# Editing a nanobody against a YlxR domain-containing protein

The target is a YlxR domain-containing protein from Bacillota: MKEKPLRLDCVNNIRKEKDSLLRIVLTPSGTVEVDPTGKMNGRGAYLTPDTQTLEKAIKTKRLEKTLGVVIDEKVYQKIRRYLVD

The starting nanobody, numbered sequentially along its chain: DVQLVESGGGLVNPGGSLRLSCAASGRTFSDYIMGWFRQAPGKEREFVVAISPRGKTLDAVSLEGRFTISRDNAKNTVYLQINSLRPEDTAVYYCASTDRPRPFLTPVPESYAYWGQGTLVTVSS

Predicted starting complex, target first:
Amino acid sequence: MKEKPLRLDCVNNIRKEKDSLLRIVLTPSGTVEVDPTGKMNGRGAYLTPDTQTLEKAIKTKRLEKTLGVVIDEKVYQKIRRYLVD
Amino acid sequence: DVQLVESGGGLVNPGGSLRLSCAASGRTFSDYIMGWFRQAPGKEREFVVAISPRGKTLDAVSLEGRFTISRDNAKNTVYLQINSLRPEDTAVYYCASTDRPRPFLTPVPESYAYWGQGTLVTVSS
Repeated sequence: MKEKPLRLDCVNNIRKEKDSLLRIVLTPSGTVEVDPTGKMNGRGAYLTPDTQTLEKAIKTKRLEKTLGVVIDEKVYQKIRRYLVD
Repeated sequence: DVQLVESGGGLVNPGGSLRLSCAASGRTFSDYIMGWFRQAPGKEREFVVAISPRGKTLDAVSLEGRFTISRDNAKNTVYLQINSLRPEDTAVYYCASTDRPRPFLTPVPESYAYWGQGTLVTVSS
């Protein structure tokens, strides 16, 4: 098994294996999308996909600051659908 | 070795219901994400629904909640309840499993390592 690259969890400011993180992407068309493939075009931000981290992201706006865009509540609701906890 | 075997496919009328089963063997799948995919003739394999070890589900929004996944970990078995069947639901349905615990539910086929042979569902027109 090949070692996986690390990415920064922008909410908790820790580096983790890319496979342990969920990517959120600002697409070239200007929409913010959940990217479970890790391969969508656009600027990406990563977070640990658990409820505590998502709530922190909402309160601190860390995803918005990282992506440089206001994020609609529907996007946060969409992220929540992917969480296993 | 690891094997997933789907059953329950067949010919049904529009508006009907069908329940598919996926029996797993060679490994206990209670800690893994299980999912259902389908492939209609001439189309790409399409995500239907997935379930986490704790029973949380993610379904394809385009399917309008007509597809419900469940799991019976004691029987190492996953089910797909299909309601309000339409002719466009005609497809081969595949059961799939991840090869390790995953931190999020995933609609991406490449995240799934084990696949069944498929079971054909035909909805008459």

All structures and binding outcomes described here are computed predictions, not measurements.

## Round 1

Problem: Binder Ile33 grazes target Val84, while binder Asp59 makes a salt bridge and a backbone hydrogen bond with target Arg81. What follows from editing Ile33 to Val and Asp59 to Ile?

Solution: The pair is predicted to be harmful, so the starting design remains the parent sequence. No reliable binding arrangement emerges. Losing the charge opposite Arg81 is a plausible cause, though Val33 may contribute.

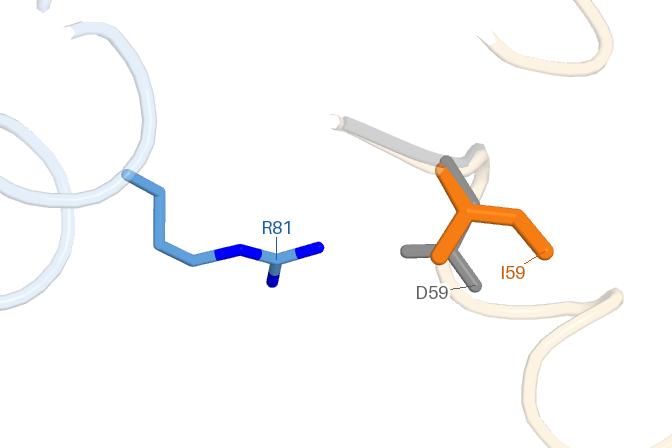
Asp59 to Ile near target Arg81, with the old side chain gray, the new one orange and the target's residues blue. Only one of the repeated predictions is pictured each time, with dashes for its possible hydrogen bonds; the text counts only contacts that most of the models share.

## Round 2

Problem: Binder Phe104, in CDR3, nestles among target Leu22, Pro36, Pro49 and Tyr82. How does Phe104 to Tyr fare alongside Ile33 to Asn, near target Val84?

Solution: These edits are predicted to be very harmful and are dropped. The nanobody cannot be placed with confidence. Both add polar groups near nonpolar surfaces, so either could be responsible.

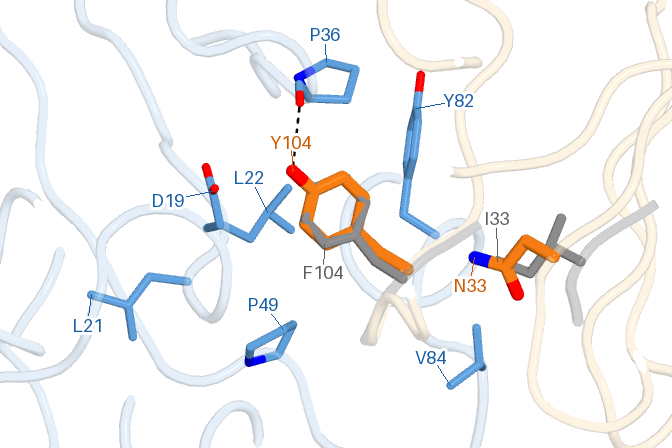
Phe104 to Tyr and Ile33 to Asn, with target Leu22, Pro36, Pro49, Tyr82 and Val84.

## Round 3

Problem: What about Phe104 to His alone, in that same hydrophobic patch?

Solution: It is predicted to be harmless, but brings no gain and is not kept. His104 touches the same target residues, suggesting that another flat ring can serve here. Elsewhere, binder Lys56 loses its hydrogen bond to target Arg80 and its packing against Leu83, while binder Arg100 no longer lies close to the like charge of target Lys4.

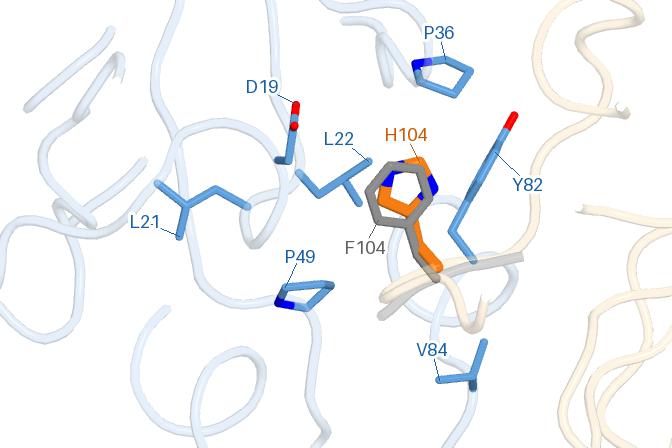
Phe104 to His among target Leu22, Pro36, Pro49 and Tyr82.

## Round 4

Problem: Binder Leu105 rests against target Tyr82, and their backbones share a hydrogen bond. What does Leu105 to Gly do?

Solution: The edit is predicted to be very harmful and is discarded. The complex becomes uncertain. Glycine removes the hydrophobic side chain, and its flexibility probably unsettles the backbone pairing too.

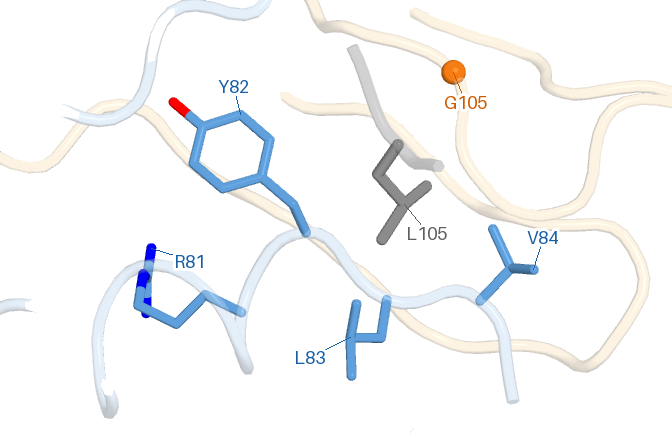
Leu105 to Gly, overlaid on the parent's pose, with target Arg81, Tyr82, Leu83 and Val84.

## Round 5

Problem: Binder Leu58, in CDR2, lies against target Arg81 and Tyr82. What is the effect of Leu58 to Phe?

Solution: The swap is predicted to be harmless, and the parent sequence stays. Phe58 keeps both partners, although binder Pro107 loses its packing against target Pro36. The site appears to accept extra hydrophobic bulk without rewarding it.

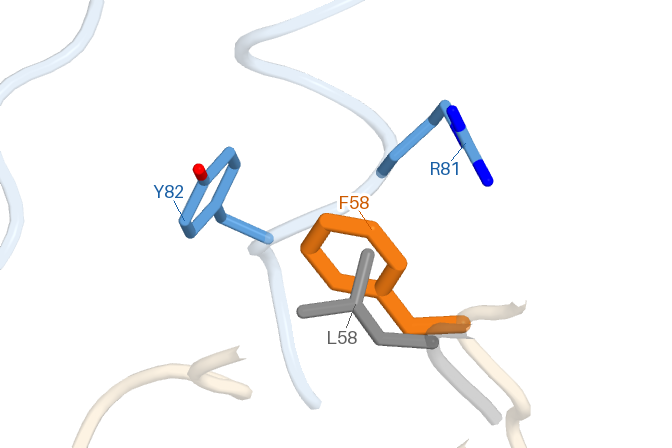
Leu58 to Phe beside target Arg81 and Tyr82.

## Round 6

Problem: Binder Arg100, in CDR3, forms a salt bridge with target Asp19 but sits near positively charged target Lys4. How does Arg100 to Lys compare?

Solution: It is predicted to be neutral and is not adopted. Lys100 only brushes Asp19. The salt bridge and the nearby like charge both go, and their effects may cancel.

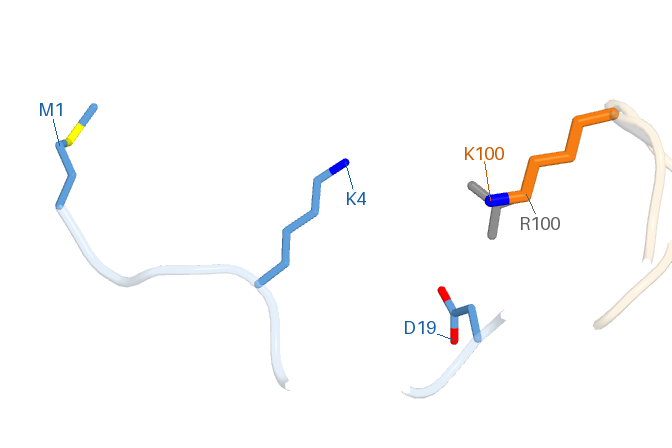
Arg100 to Lys with target Met1, Lys4 and Asp19.

## Round 7

Problem: Binder Lys56, in CDR2, hydrogen-bonds to the backbone of target Arg80 and Leu83 and leans on Leu83. Binder Arg102 skims target Val84. What happens with Lys56 to Glu and Arg102 to Lys?

Solution: Together they are predicted to be very harmful, and neither is kept. No dependable pose results. Glutamate cannot donate hydrogen bonds to backbone carbonyls, a likely problem, but its effect cannot be separated from that of Lys102.

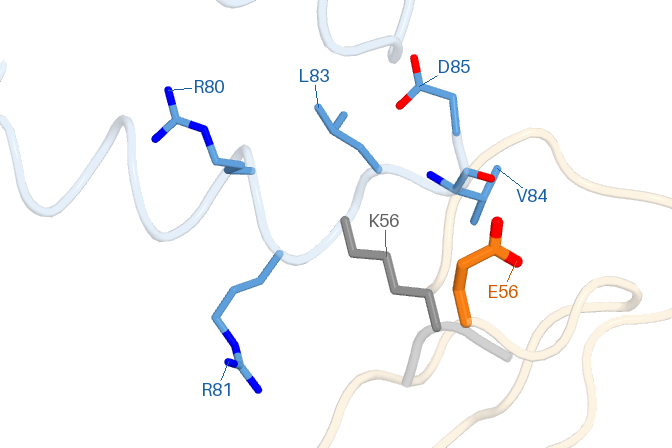
Lys56 to Glu near target Arg80, Leu83, Val84 and Asp85.

## Round 8

Problem: Binder Leu58 covers target Arg81 and Tyr82, and binder Arg102 just reaches target Val84. What comes of Leu58 to Glu with Arg102 to Asp?

Solution: This combination is predicted to be very harmful and is set aside. The binding geometry is unresolved. Any attraction between Glu58 and Arg81 may be outweighed by lost hydrophobic contact, or the charge reversal may disturb CDR3.

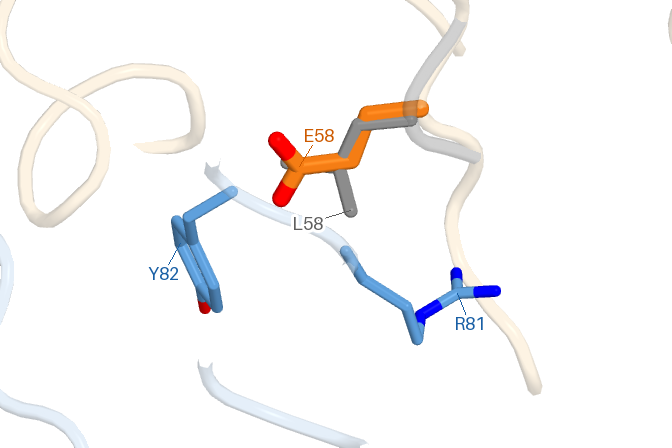
Leu58 to Glu, overlaid on the parent's pose, with target Arg81 and Tyr82.

## Round 9

Problem: Binder Lys56 bonds to the target backbone, and binder Phe104 occupies the patch around target Leu22. How do Lys56 to Phe and Phe104 to Gln fare?

Solution: They are predicted to be very harmful, leaving the parent sequence unchanged. The nanobody finds no clear placement. One edit removes a hydrogen-bond donor and the other an aromatic ring, and either loss could matter.

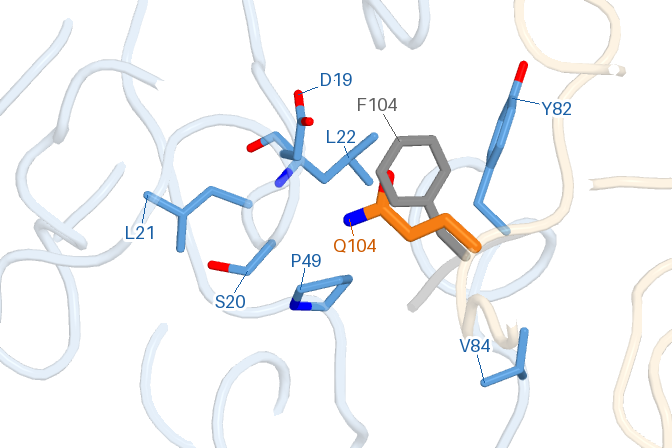
Phe104 to Gln, overlaid on the parent's pose, with target Leu22, Pro49 and Tyr82.

## Round 10

Problem: In CDR2, binder Ser52 touches target Val84, while binder Lys56 engages target Arg80 and Leu83. What do Ser52 to Ala and Lys56 to Arg bring?

Solution: The pair is predicted to be helpful, and both enter the parent sequence. Ala52 still touches Val84. Arg56 keeps lysine's contacts, adds a hydrogen bond to the backbone of target Asp85, and lies along Val84 and Asp85. Its broad, donor-rich tip may suit this loop, though the less polar Ala52 could share the credit.

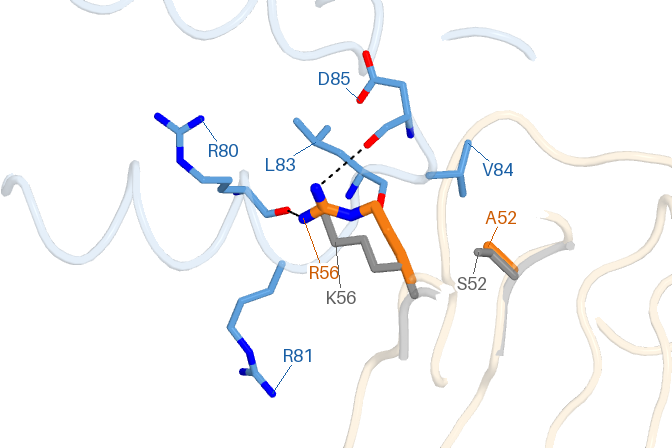
Lys56 to Arg and Ser52 to Ala, with target Arg80, Leu83, Val84 and Asp85.

## Round 11

Problem: Binder Thr57 lightly contacts target Arg81, the salt-bridge partner of binder Asp59. What if Thr57 to Asp and Asp59 to Phe relocate the negative charge?

Solution: The move is predicted to be harmful and is not retained. Both new residues merely graze Arg81, and the salt bridge and backbone hydrogen bond disappear. An acid at 57 apparently cannot stand in for one at 59.

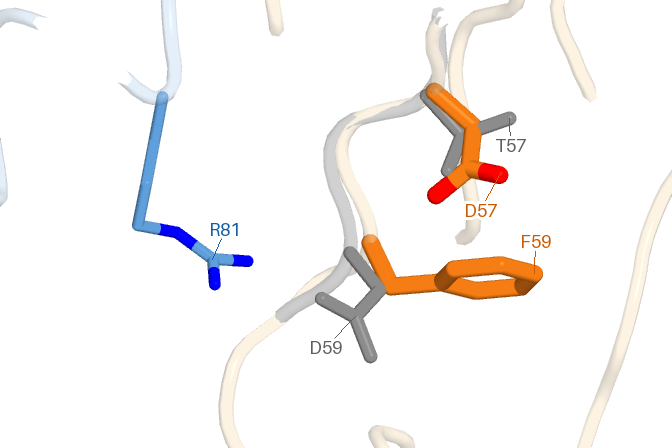
Asp59 to Phe and Thr57 to Asp beside target Arg81.

## Round 12

Problem: Binder Pro107, in CDR3, sits against target Pro36 and Tyr82. What does Pro107 to Trp do?

Solution: Tryptophan is predicted to be very harmful, so proline stays. No trustworthy complex emerges. The large ring may not fit, or the loop may depend on proline's rigidity.

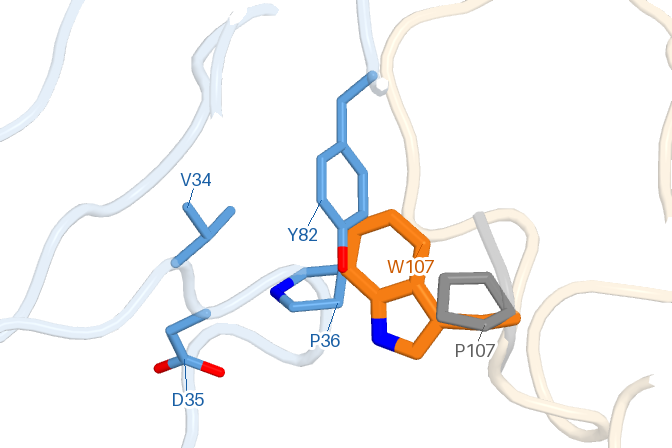
Pro107 to Trp, overlaid on the parent's pose, with target Val34, Asp35, Pro36 and Tyr82.

## Round 13

Problem: Binder Pro103 contacts target Ser20 and Pro49. How does the design respond to Pro103 to Asp?

Solution: The edit is predicted to be very harmful and is dropped. Asp103 loses both contacts and only skims target Val84. A changed CDR3 shape or repulsion from nearby target Asp19 could explain this.

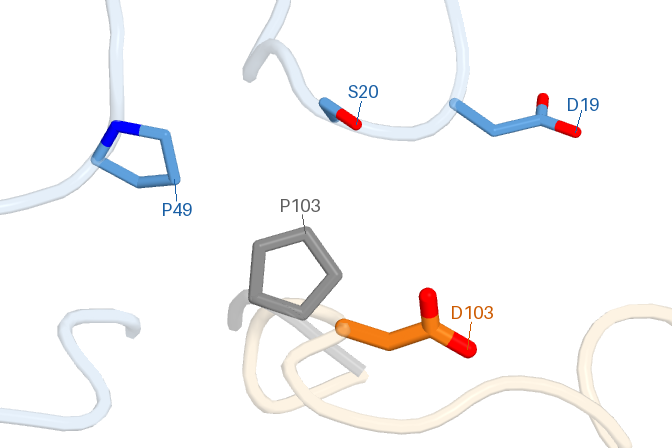
Pro103 to Asp with target Asp19, Ser20 and Pro49.

## Round 14

Problem: Binder Ile33, in CDR1, makes only glancing contact with target Val84. What follows from Ile33 to Trp alone?

Solution: It is predicted to be very harmful, and isoleucine remains. The nanobody's position becomes uncertain. So slight a contact does not explain the result, though tryptophan might crowd the neighboring binder loops.

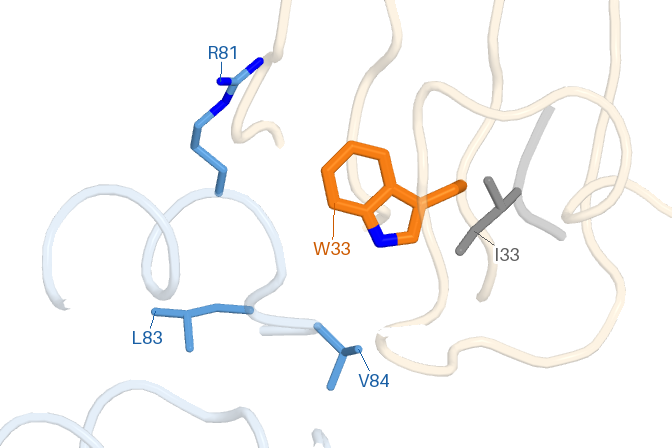
Ile33 to Trp near target Arg81, Leu83 and Val84.

## Round 15

Problem: Binder Ser111, in CDR3, has no consistent contact with the target. What is the effect of Ser111 to His?

Solution: The edit is predicted to be very helpful and joins the parent sequence. His111 only brushes target Pro36, too little to account for the gain. It may act indirectly by steadying CDR3.

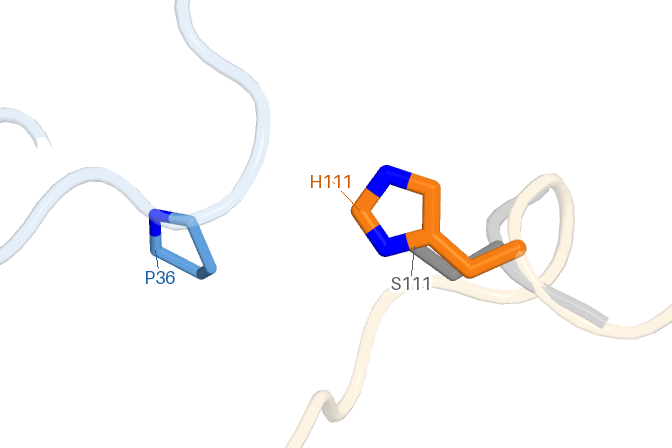
Ser111 to His near target Pro36.

## Round 16

Problem: Binder Arg56 hydrogen-bonds to the target backbone and lies along Leu83 to Asp85, while binder Pro107 meets target Pro36 and Tyr82. What happens with Arg56 to Lys and Pro107 to Ala?

Solution: The pair is predicted to be very harmful and is discarded. No convincing pose remains. Lysine served at 56 in the starting design, so suspicion falls on losing proline, consistent with round 12, but neither edit is isolated.

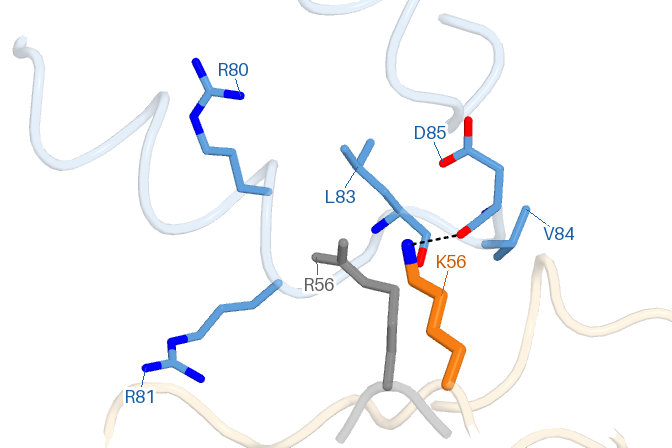
Arg56 to Lys with target Arg80, Leu83, Val84 and Asp85.

## What this target wants

The best design comes from round 15 and carries Ser52 to Ala, Lys56 to Arg and Ser111 to His. It is predicted to be far better than the start, with a confidently modelled interface.

Its sequence: DVQLVESGGGLVNPGGSLRLSCAASGRTFSDYIMGWFRQAPGKEREFVVAIAPRGRTLDAVSLEGRFTISRDNAKNTVYLQINSLRPEDTAVYYCASTDRPRPFLTPVPEHYAYWGQGTLVTVSS

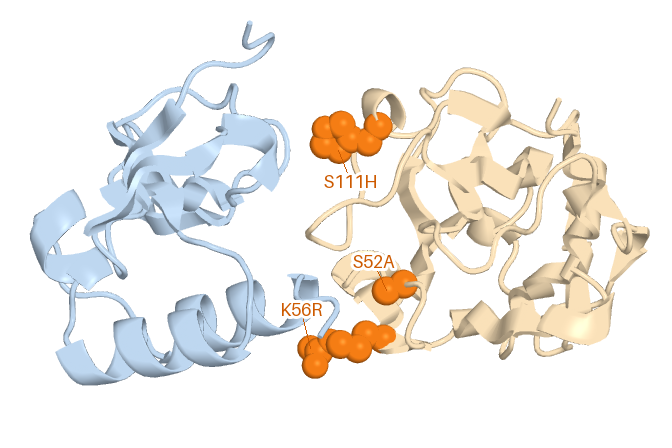
The final complex, with the target pale blue, the binder pale orange and the side chains that differ from the start as orange spheres.

In CDR3, the predictions favor a shaped, largely nonpolar surface. A flat ring at 104, Phe or His, meets target Leu22, Pro36, Pro49 and Tyr82, and binder Leu105 pairs with that tyrosine. Prolines are favored at 103 and 107, and histidine at 111 for reasons the contacts leave open. Binder Val108 touches target Pro36 and Thr37 but is untested, while binder position 100 accepts Arg or Lys.

In CDR2, they favor Arg56 together with Ala52 against the target's Leu83 to Asp85 loop, Leu or Phe at binder position 58, and binder Asp59 opposite target Arg81.

They disfavor binder Gly105, Asp103, and tryptophan at 33 or 107. Less certainly, since the evidence comes from paired edits, they also disfavor removing the positive donor at 56, the hydrophobic side chain at 58 or the acid at 59, and placing Tyr or Gln at 104.